# Mutational analysis of a minibinder against oxepin-CoA hydrolase

The target is oxepin-CoA hydrolase / 3-oxo-5,6-dehydrosuberyl-CoA semialdehyde dehydrogenase from Bacteroidota.

Target sequence, possibly a single domain: MIAIDNIEETIGRLNTLSPDTKPLFGMMTPQHMVEHLTMTIKASSGKFPVPQRSTPEEAEAAKARLIYSDAEVPQGLKSPLMGEGLPEYVHPNLDGAINELKGELEYFENYYGQNPEAKHVQPRLGPLSHDEWKIFHGKHFKHHFKQFGLE

Starting binder sequence: MSLSELSKEEAEKEIDKIVEEVVKELKEEKGFSDKEIKEILYFILFDLFDSYDNYFGFANYVNKKAKRALKKQ

This is the structural model for those sequences.
């Protein structure tokens, strides 16, 4: 689990990547991974609405497993839609993507400092509090740091 | 993750529903740009269908479905 509130250490580890570093599993590039993490932070800070796609029962079970246990994010799951194209990058380069992630990590902590009771939806887990989002992000960042040999 | 077990046909139908709902809300009710809406759709669909490992599986579907839904709005 990665403590995302240690922003300088988190960003410092990401800055060791080159744009063409190969993942140890899966198929993301470093920039895809950083941009993906950035969007997850934005979702947790309420920057866009996210539909819950699980039933209340499914959300409670997923939350119990991923938030309230020591279970890690699974590796190597396959999508039924694998093999179709690459997503476009938002940023022209990896450094720009990392700079945005840094800004969003700073915003996340300030947002919950000003909105301590806020909850925002994670598509499978349902609405999460600040503390639940920190646990989710910690496991999510650890998964991707393992993916690129950064843990 | 449960959605990652759907057949291709089932996943495509669920994707259609999600894209239409998200585009309507974000474009009409919240004023997000088309580019922002595509990025948000990638995030949501990646989380639901491609787990956390395989980001690129949705590019063609997201571009095609988003373009169609954005044109309707």
């Amino acid at each position: 689990m990665i403590a995302i509130d240690n922003i300088e250490e988190t960003i410092g580890r990401l800055n060791t990547l080159s744009p063409d570093t190969k993942p140890l599993f899966g198929m993301m590039t470093p920039q895809h991974m950083v941009e993906h993490l950035t969007m997850t932070i934005k979702a947790s800070s309420g920057k866009f609405p996210v539909p819950q796609r699980s039933t209340p029962e499914e959300a409670e079970a997923a939350k119990a497993r991923l938030i309230y246990s020591d279970a890690e994010v699974p590796q190597g799951l396959k999508s039924p839609l694998m093999g179709e194209g690459l997503p476009e990058y938002v940023h022209p380069n990896l450094d720009g993507a990392i700079n945005e992630l840094k800004g969003e990590l700073e915003y996340f902590e300030n947002y919950y400092g000003q909105n301590p009771e806020a909850k925002h939806v994670q598509p499978r887990l349902g609405p999460l509090s600040h503390d639940e989002w920190k646990i989710f992000h910690g496991k999510h960042f650890k998964h991707h740091f393992k993916q690129f040999g950064l843990e | 993750m449960s959605l990652s077990e759907l057949s291709k046909e089932e996943a495509e139908k669920e994707i259609d529903k999600i894209v239409e709902e998200v585009v309507k809300e974000l474009k009409e009710e919240k004023g997000f740009s088309d580019k922002e809406i595509k990025e948000i759709l990638y995030f949501i669909l990646f989380d639901l269908f491609d787990s956390y490992d395989n980001y690129f599986g949705f590019a063609n579907y997201v571009n095609k479905k988003a373009k169609r839904a954005l044109k309707k709005q």

All structures and binding outcomes are predictions from a computed model of the interface, not measurements.

## Variant 1

Mutating binder glutamate 21 to aspartate, tyrosine 42 to glutamate and isoleucine 44 to serine is predicted to be deleterious. In helix 1, the shorter Asp21 loses the salt bridge to target Arg53. In helix 2, Glu42 gives up packing against target Pro87, and Ser44 meets target Pro123 instead of Pro51. The binder also shifts on the target, and no single loss can be blamed. The starting design remains the running best.

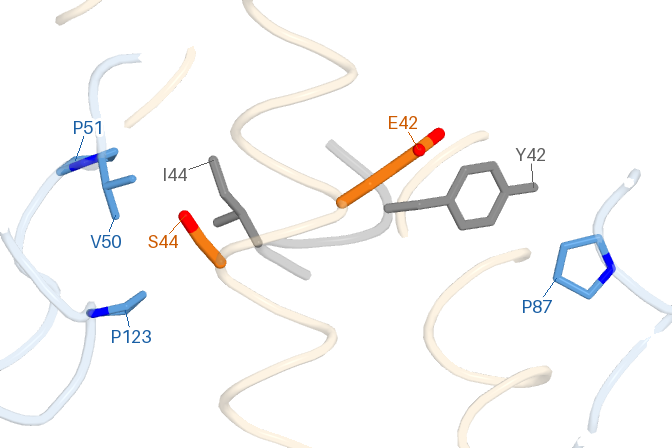
Isoleucine 44 to serine and tyrosine 42 to glutamate near target Pro51, Pro87 and Pro123, with old side chains gray, new ones orange and target residues blue. The close-ups each come from a single predicted structure, whose polar contacts are dashed; the text counts only contacts that most of the models share.

## Variant 2

Changing serine 2 to asparagine and phenylalanine 43 to tryptophan is computed to be favorable. In helix 2, Trp43 keeps the contacts with target Met39, Thr40, Ala43 and Phe48, reaches Val50 and Pro123, and hydrogen-bonds to Thr40. A larger ring with a donor nitrogen appears to suit this mostly nonpolar patch. Loop position 2 has no stable contact before or after, making Trp43 the likelier, though unproven, cause. Both mutations are carried forward.

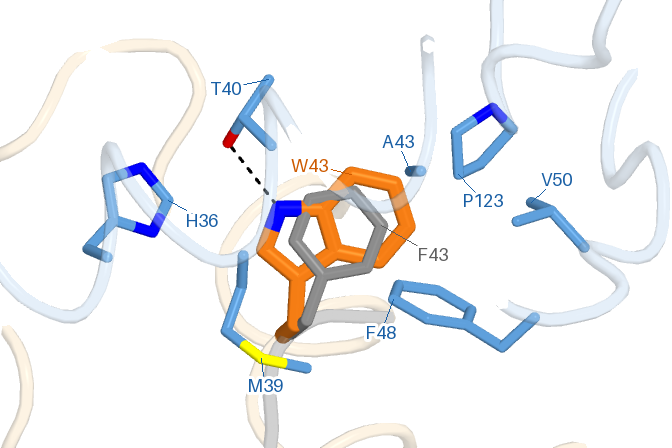
Phenylalanine 43 to tryptophan among target Met39, Thr40, Phe48, Val50 and Pro123.

## Variant 3

Leucine 3 to valine with leucine 48 to isoleucine is predicted to be neutral. Either residue at loop position 3 only grazes target Pro80. In helix 2, Ile48 stays against target Arg53 and exchanges Arg124 for Pro123, apparently an even trade between similar aliphatic side chains. Variant 2 remains the running best.

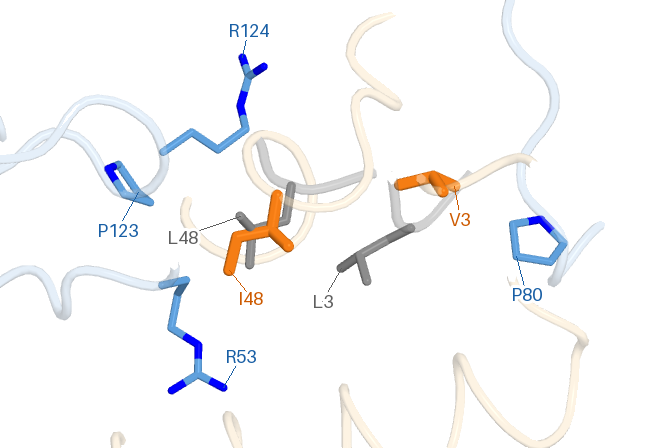
Leucine 48 to isoleucine and leucine 3 to valine with target Arg53, Pro80, Pro123 and Arg124.

## Variant 4

For glutamate 21 to glutamine and phenylalanine 46 to isoleucine, the predicted effect is negligible. Uncharged Gln21 loses the salt bridge to target Arg53, while Ile46 in helix 2 keeps target His36 but loses Met28. New packing elsewhere, including binder Ile18 against target Arg53, may compensate. Neither mutation is kept.

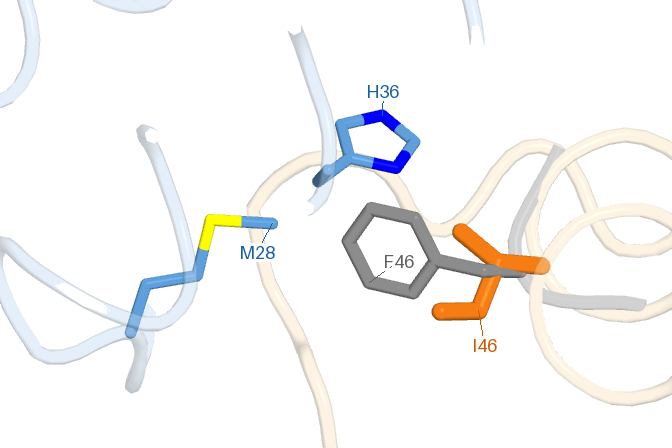
Phenylalanine 46 to isoleucine beside target Met28 and His36.

## Variant 5

The single mutation of alanine 59 to phenylalanine is predicted to be beneficial. In helix 3, Ala59 touches target Leu86 and Pro87 and shares a backbone hydrogen bond with Gly85. Phe59 lacks that bond but lies against all of these loop residues, suggesting that broader nonpolar coverage outweighs the loss. This variant becomes the running best.

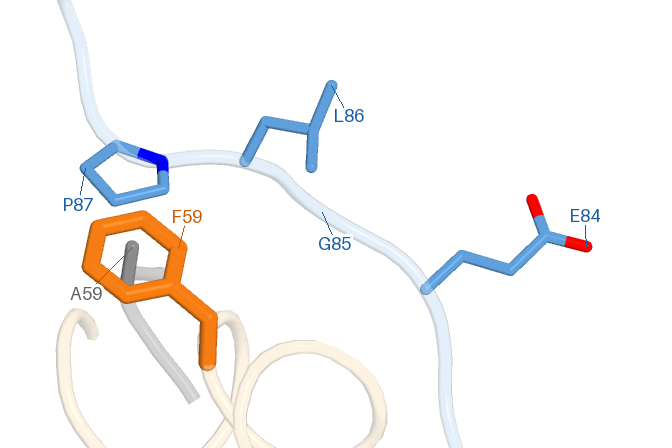
Alanine 59 to phenylalanine beside target Gly85, Leu86 and Pro87.

## Variant 6

Together, lysine 30 to histidine, aspartate 47 to serine and serine 51 to aspartate are predicted to be neutral. Position 30 makes no lasting contact either way. Ser47 in helix 2 retains target Pro123 but loses the Gln122 hydrogen bond and Arg124 salt bridge. In the following loop, Asp51 rests on target Gly76 without the serine's hydrogen bonds to the target backbone. Gains elsewhere, such as binder Asn2 against target Arg124, may offset these losses. The running best is unchanged.

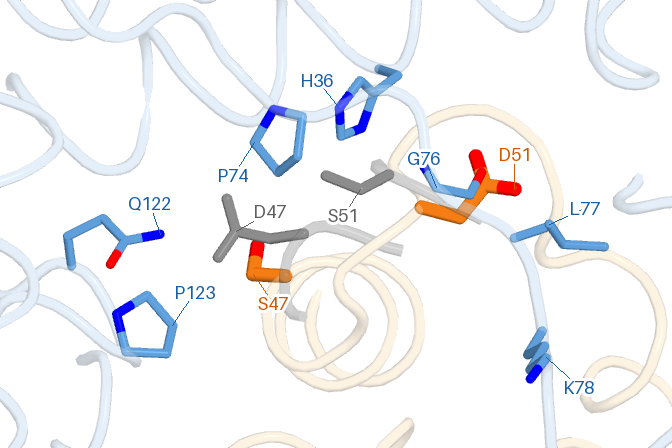
Aspartate 47 to serine and serine 51 to aspartate with target Gly76, Leu77, Gln122 and Pro123.

## Variant 7

Mutating alanine 66 to isoleucine is computed to be unfavorable. Neither residue at this helix 3 position engages the target, so direct contacts do not explain the result. A bulkier, beta-branched side chain may disturb the binder's own helix or packing. Ala66 is retained.

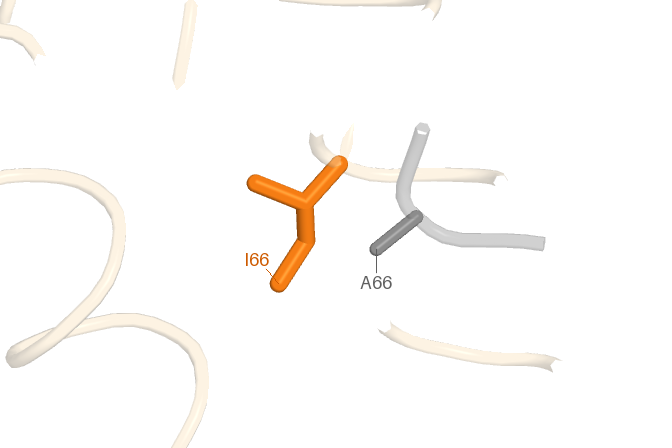
Alanine 66 to isoleucine, with no target residue near enough to be drawn.

## Variant 8

With lysine 30 to histidine and lysine 38 to valine, the predicted effect is negative. His30 in helix 1 gains contact with target Pro49 as binder Glu29 loses it, and position 38 stays out of the interface. The contacts offer no clear cause, although valine's low helix propensity could weaken helix 2. Variant 5 remains the running best.

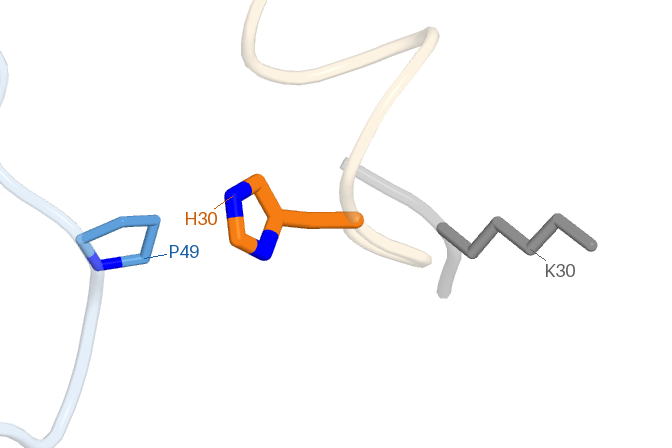
Lysine 30 to histidine beside target Pro49.

## Variant 9

The combination of phenylalanine 56 to isoleucine, phenylalanine 58 to leucine and asparagine 60 to alanine is predicted to be deleterious. Ile56 keeps target Met27 and Leu86 but loses Met28, His32 and Pro87. Leu58 still meets target Leu81, whereas Ala60 cannot make the side-chain hydrogen bond to the backbone of target Glu84. Helix 3 probably suffers from the reduced coverage at 56, the missing bond, or both. The mutations are discarded.

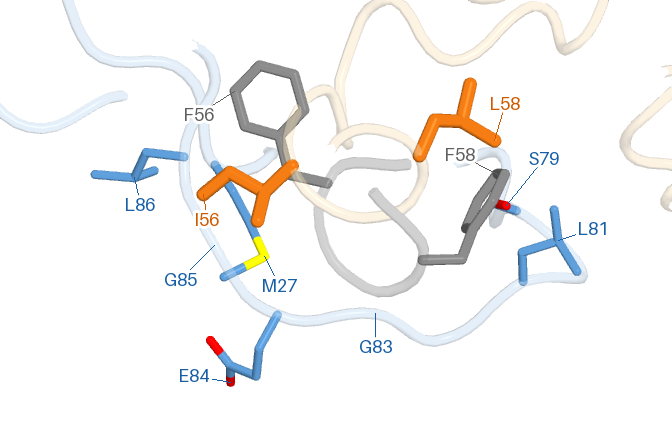
Phenylalanine 56 to isoleucine and phenylalanine 58 to leucine with target Met27, Leu81 and Leu86.

## Variant 10

Changing phenylalanine 32 to leucine, serine 51 to aspartate and phenylalanine 58 to tyrosine is computed to be favorable. Loop residue Leu32 keeps target Pro49 but loses Phe48, and Tyr58 leaves target Leu81. Asp51 gives up target Pro74 and hydrogen-bonds through its side chain to the backbone of Gly76 and Leu77, a natural role for a carboxylate. Binder Leu26 and Ile44 also gain packing against target Pro51 and Pro123, respectively. Asp51 appears in the neutral variant 6 too, so any benefit from it may depend on context. All three mutations enter the running best.

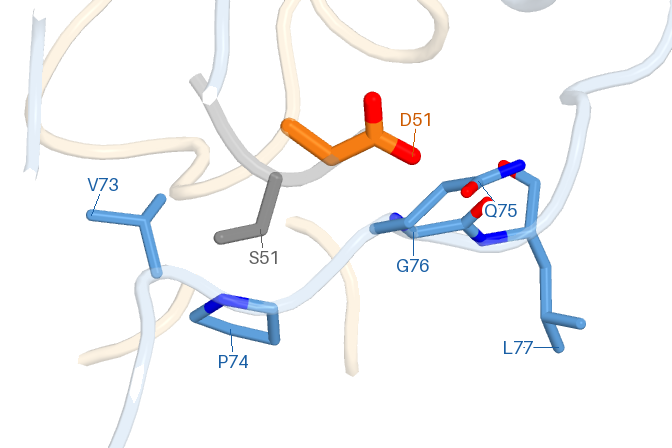
Serine 51 to aspartate beside target Pro74, Gly76 and Leu77.

## Variant 11

For isoleucine 40 to threonine, the predicted effect is negative. Both residues contact target Phe48 from helix 2, but the smaller, polar threonine probably complements the aromatic ring less well. Binder Tyr52 also loses contact with target Met28. Ile40 stays.

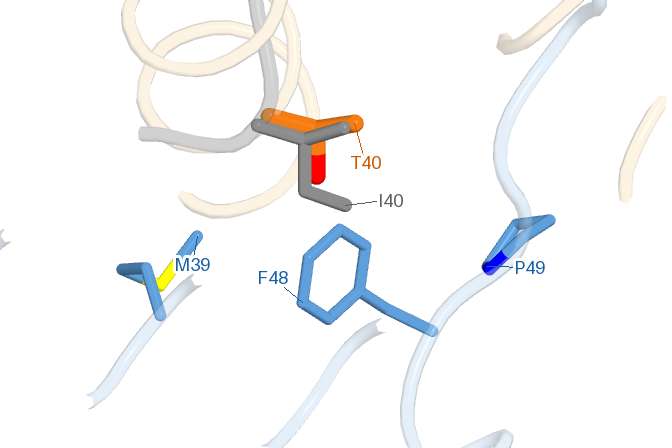
Isoleucine 40 to threonine near target Met39, Phe48 and Pro49.

## Variant 12

Leucine 32 to lysine with phenylalanine 59 to tryptophan is computed to be unfavorable. Lys32 only brushes target Pro49, where leucine packs, and Trp59 covers the same target residues as phenylalanine, Gly85 through Pro87. Lost nonpolar contact at 32 is a plausible cause, though the bulkier ring could also contribute. Variant 10 remains the running best.

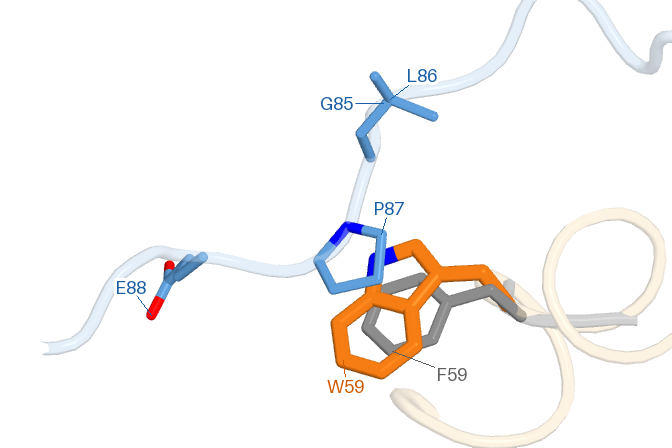
Phenylalanine 59 to tryptophan beside target Gly85, Leu86 and Pro87.

## Variant 13

Mutating lysine 8 to isoleucine and isoleucine 18 to methionine is predicted to be deleterious. Both helix 1 positions gain packing, Ile8 against target Pro80 and Met18 against target Arg53. However, binder Glu29 leaves target Pro49, and binder Asp53 loses its hydrogen bond to the backbone of target Met27. These losses may outweigh the local gains. Neither mutation is carried forward.

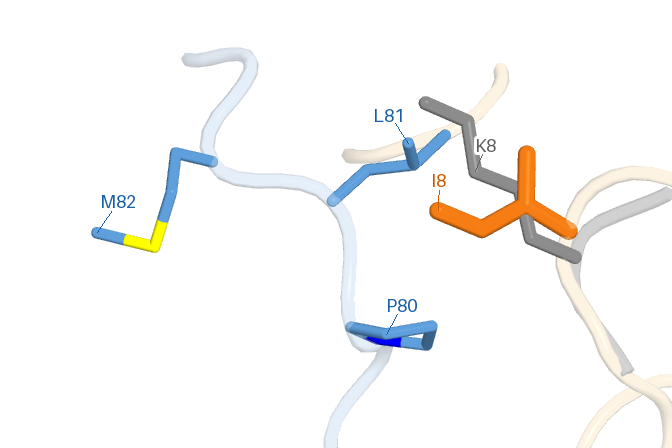
Lysine 8 to isoleucine near target Pro80, Leu81 and Met82.

## Variant 14

For lysine 30 to histidine, aspartate 47 to serine and tyrosine 52 to glutamate, the predicted effect is positive. His30 gains target Pro49, while Ser47 again keeps target Pro123 and gives up Gln122 and Arg124. In helix 3, Tyr52 contacts target Met28, His36, His140 and His144. Glu52 instead lies against target Gly26 and Met28, hydrogen-bonding to Gln147 and to the backbone of Met27 and Met28.

Those amide groups are good partners for a carboxylate. Since His30 and Ser47 also occur in the neutral variant 6, Glu52 is a plausible contributor, but no variant isolates it. This design becomes the running best.

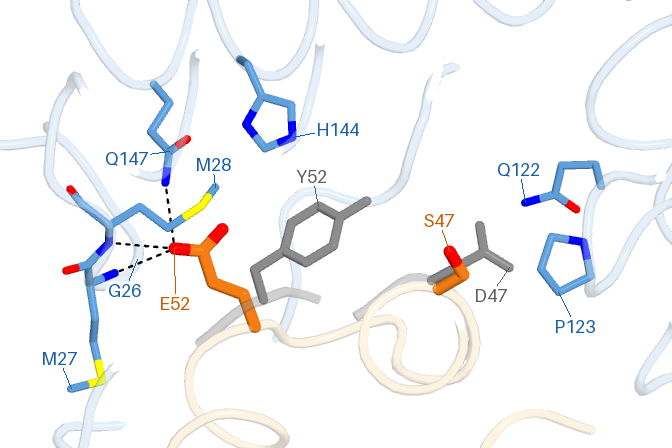
Tyrosine 52 to glutamate and aspartate 47 to serine with target Met27, Met28, Gln122, Pro123 and Gln147.

## Variant 15

Phenylalanine 56 to valine with phenylalanine 59 to tyrosine is predicted to be strongly deleterious. Val56 loses target Met28, and Tyr59 loses target Gly85, though both still touch Leu86 and Pro87. As in variant 9, a smaller, branched residue at 56 may leave this nonpolar surface underfilled, and the added hydroxyl at 59 may carry its own cost. Both phenylalanines are retained.

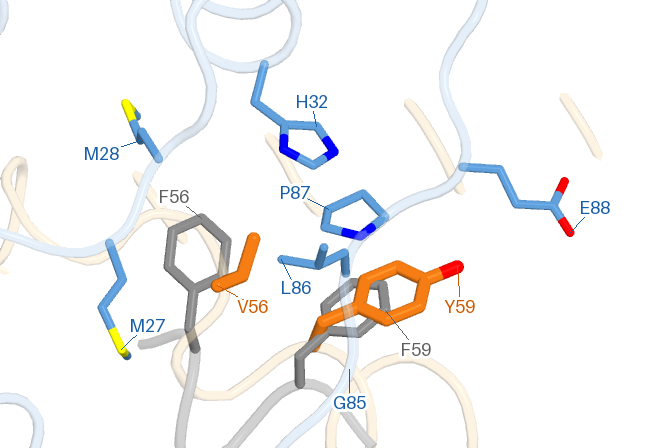
Phenylalanine 56 to valine and phenylalanine 59 to tyrosine with target Met27, Met28, Gly85, Leu86 and Pro87.

## Variant 16

Changing asparagine 2 to phenylalanine and isoleucine 40 to glutamate is computed to be highly unfavorable. Position 2 still contacts target Arg124 and position 40 target Phe48, but losses elsewhere include the salt bridge from binder Asp50 to Arg124. Pressing a carboxylate against a nonpolar ring is probably costly, consistent with variant 11, although Phe2 may share responsibility. Variant 14 remains the running best.

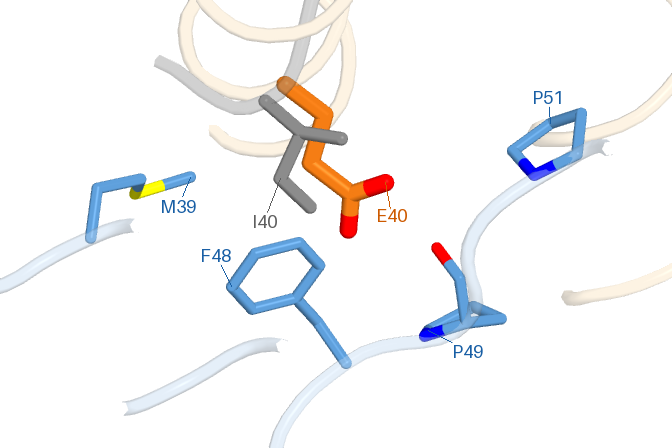
Isoleucine 40 to glutamate near target Met39, Phe48, Pro49 and Pro51.

## Variant 17

Lysine 8 to proline, isoleucine 37 to valine and glutamate 39 to arginine are together predicted to be neutral. Positions 8 and 37 lack stable target contacts before and after. In helix 2, Arg39 packs against target Met39 and Val90, which glutamate only skims. It forms a salt bridge with target Glu100 but also approaches target Lys42, so attraction and repulsion may cancel. The mutations are not kept.

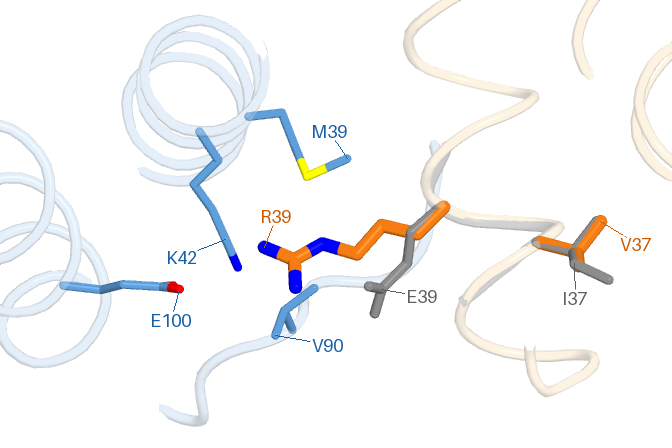
Glutamate 39 to arginine and isoleucine 37 to valine with target Met39, Lys42, Val90 and Glu100.

## Final design and target preferences

Variant 14 is the overall best, with a confidently modeled interface and far better predicted binding than the starting design. It carries Asn2, His30, Leu32, Trp43, Ser47, Asp51, Glu52, Tyr58 and Phe59.

Final binder sequence: MNLSELSKEEAEKEIDKIVEEVVKELKEEHGLSDKEIKEILYWILFSLFDDEDNYFGYFNYVNKKAKRALKKQ

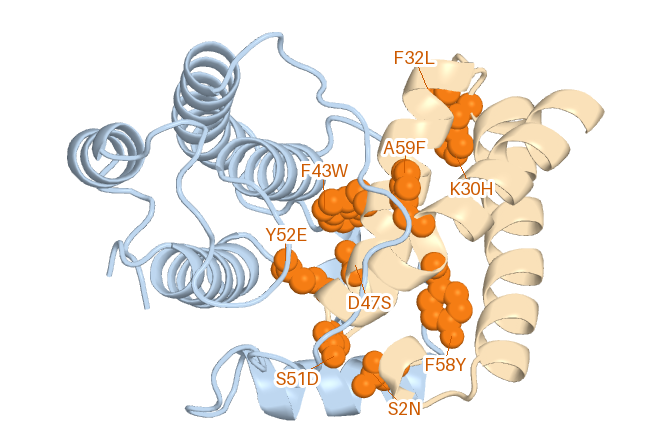
The final complex, with the target pale blue, the binder pale orange and side chains that differ from the start as orange spheres.

The predictions favor aromatic side chains at the binder's main packing sites: tryptophan at 43 against target Met39, Thr40 and Phe48, phenylalanine at 56 spanning target Met27, Met28, Leu86 and Pro87, and phenylalanine at 59 along target Gly85 to Pro87. They also favor nonpolar isoleucine at 40 beside target Phe48. Only the preferences at 40 and 59 rest on single mutations. Grouped mutations suggest carboxylates at binder 51 and 52, near the target backbone at Gly76 and at Met27 and Met28, respectively.

The salt bridges from binder 21 and 47 appear dispensable in some combinations, and added contacts from helix 1 do not ensure a predicted gain. The models argue against polar or charged residues at binder 40, isoleucine at 66 and, with less certainty about the individual cause, smaller branched residues at 56, lysine at 32, or tyrosine or tryptophan at 59.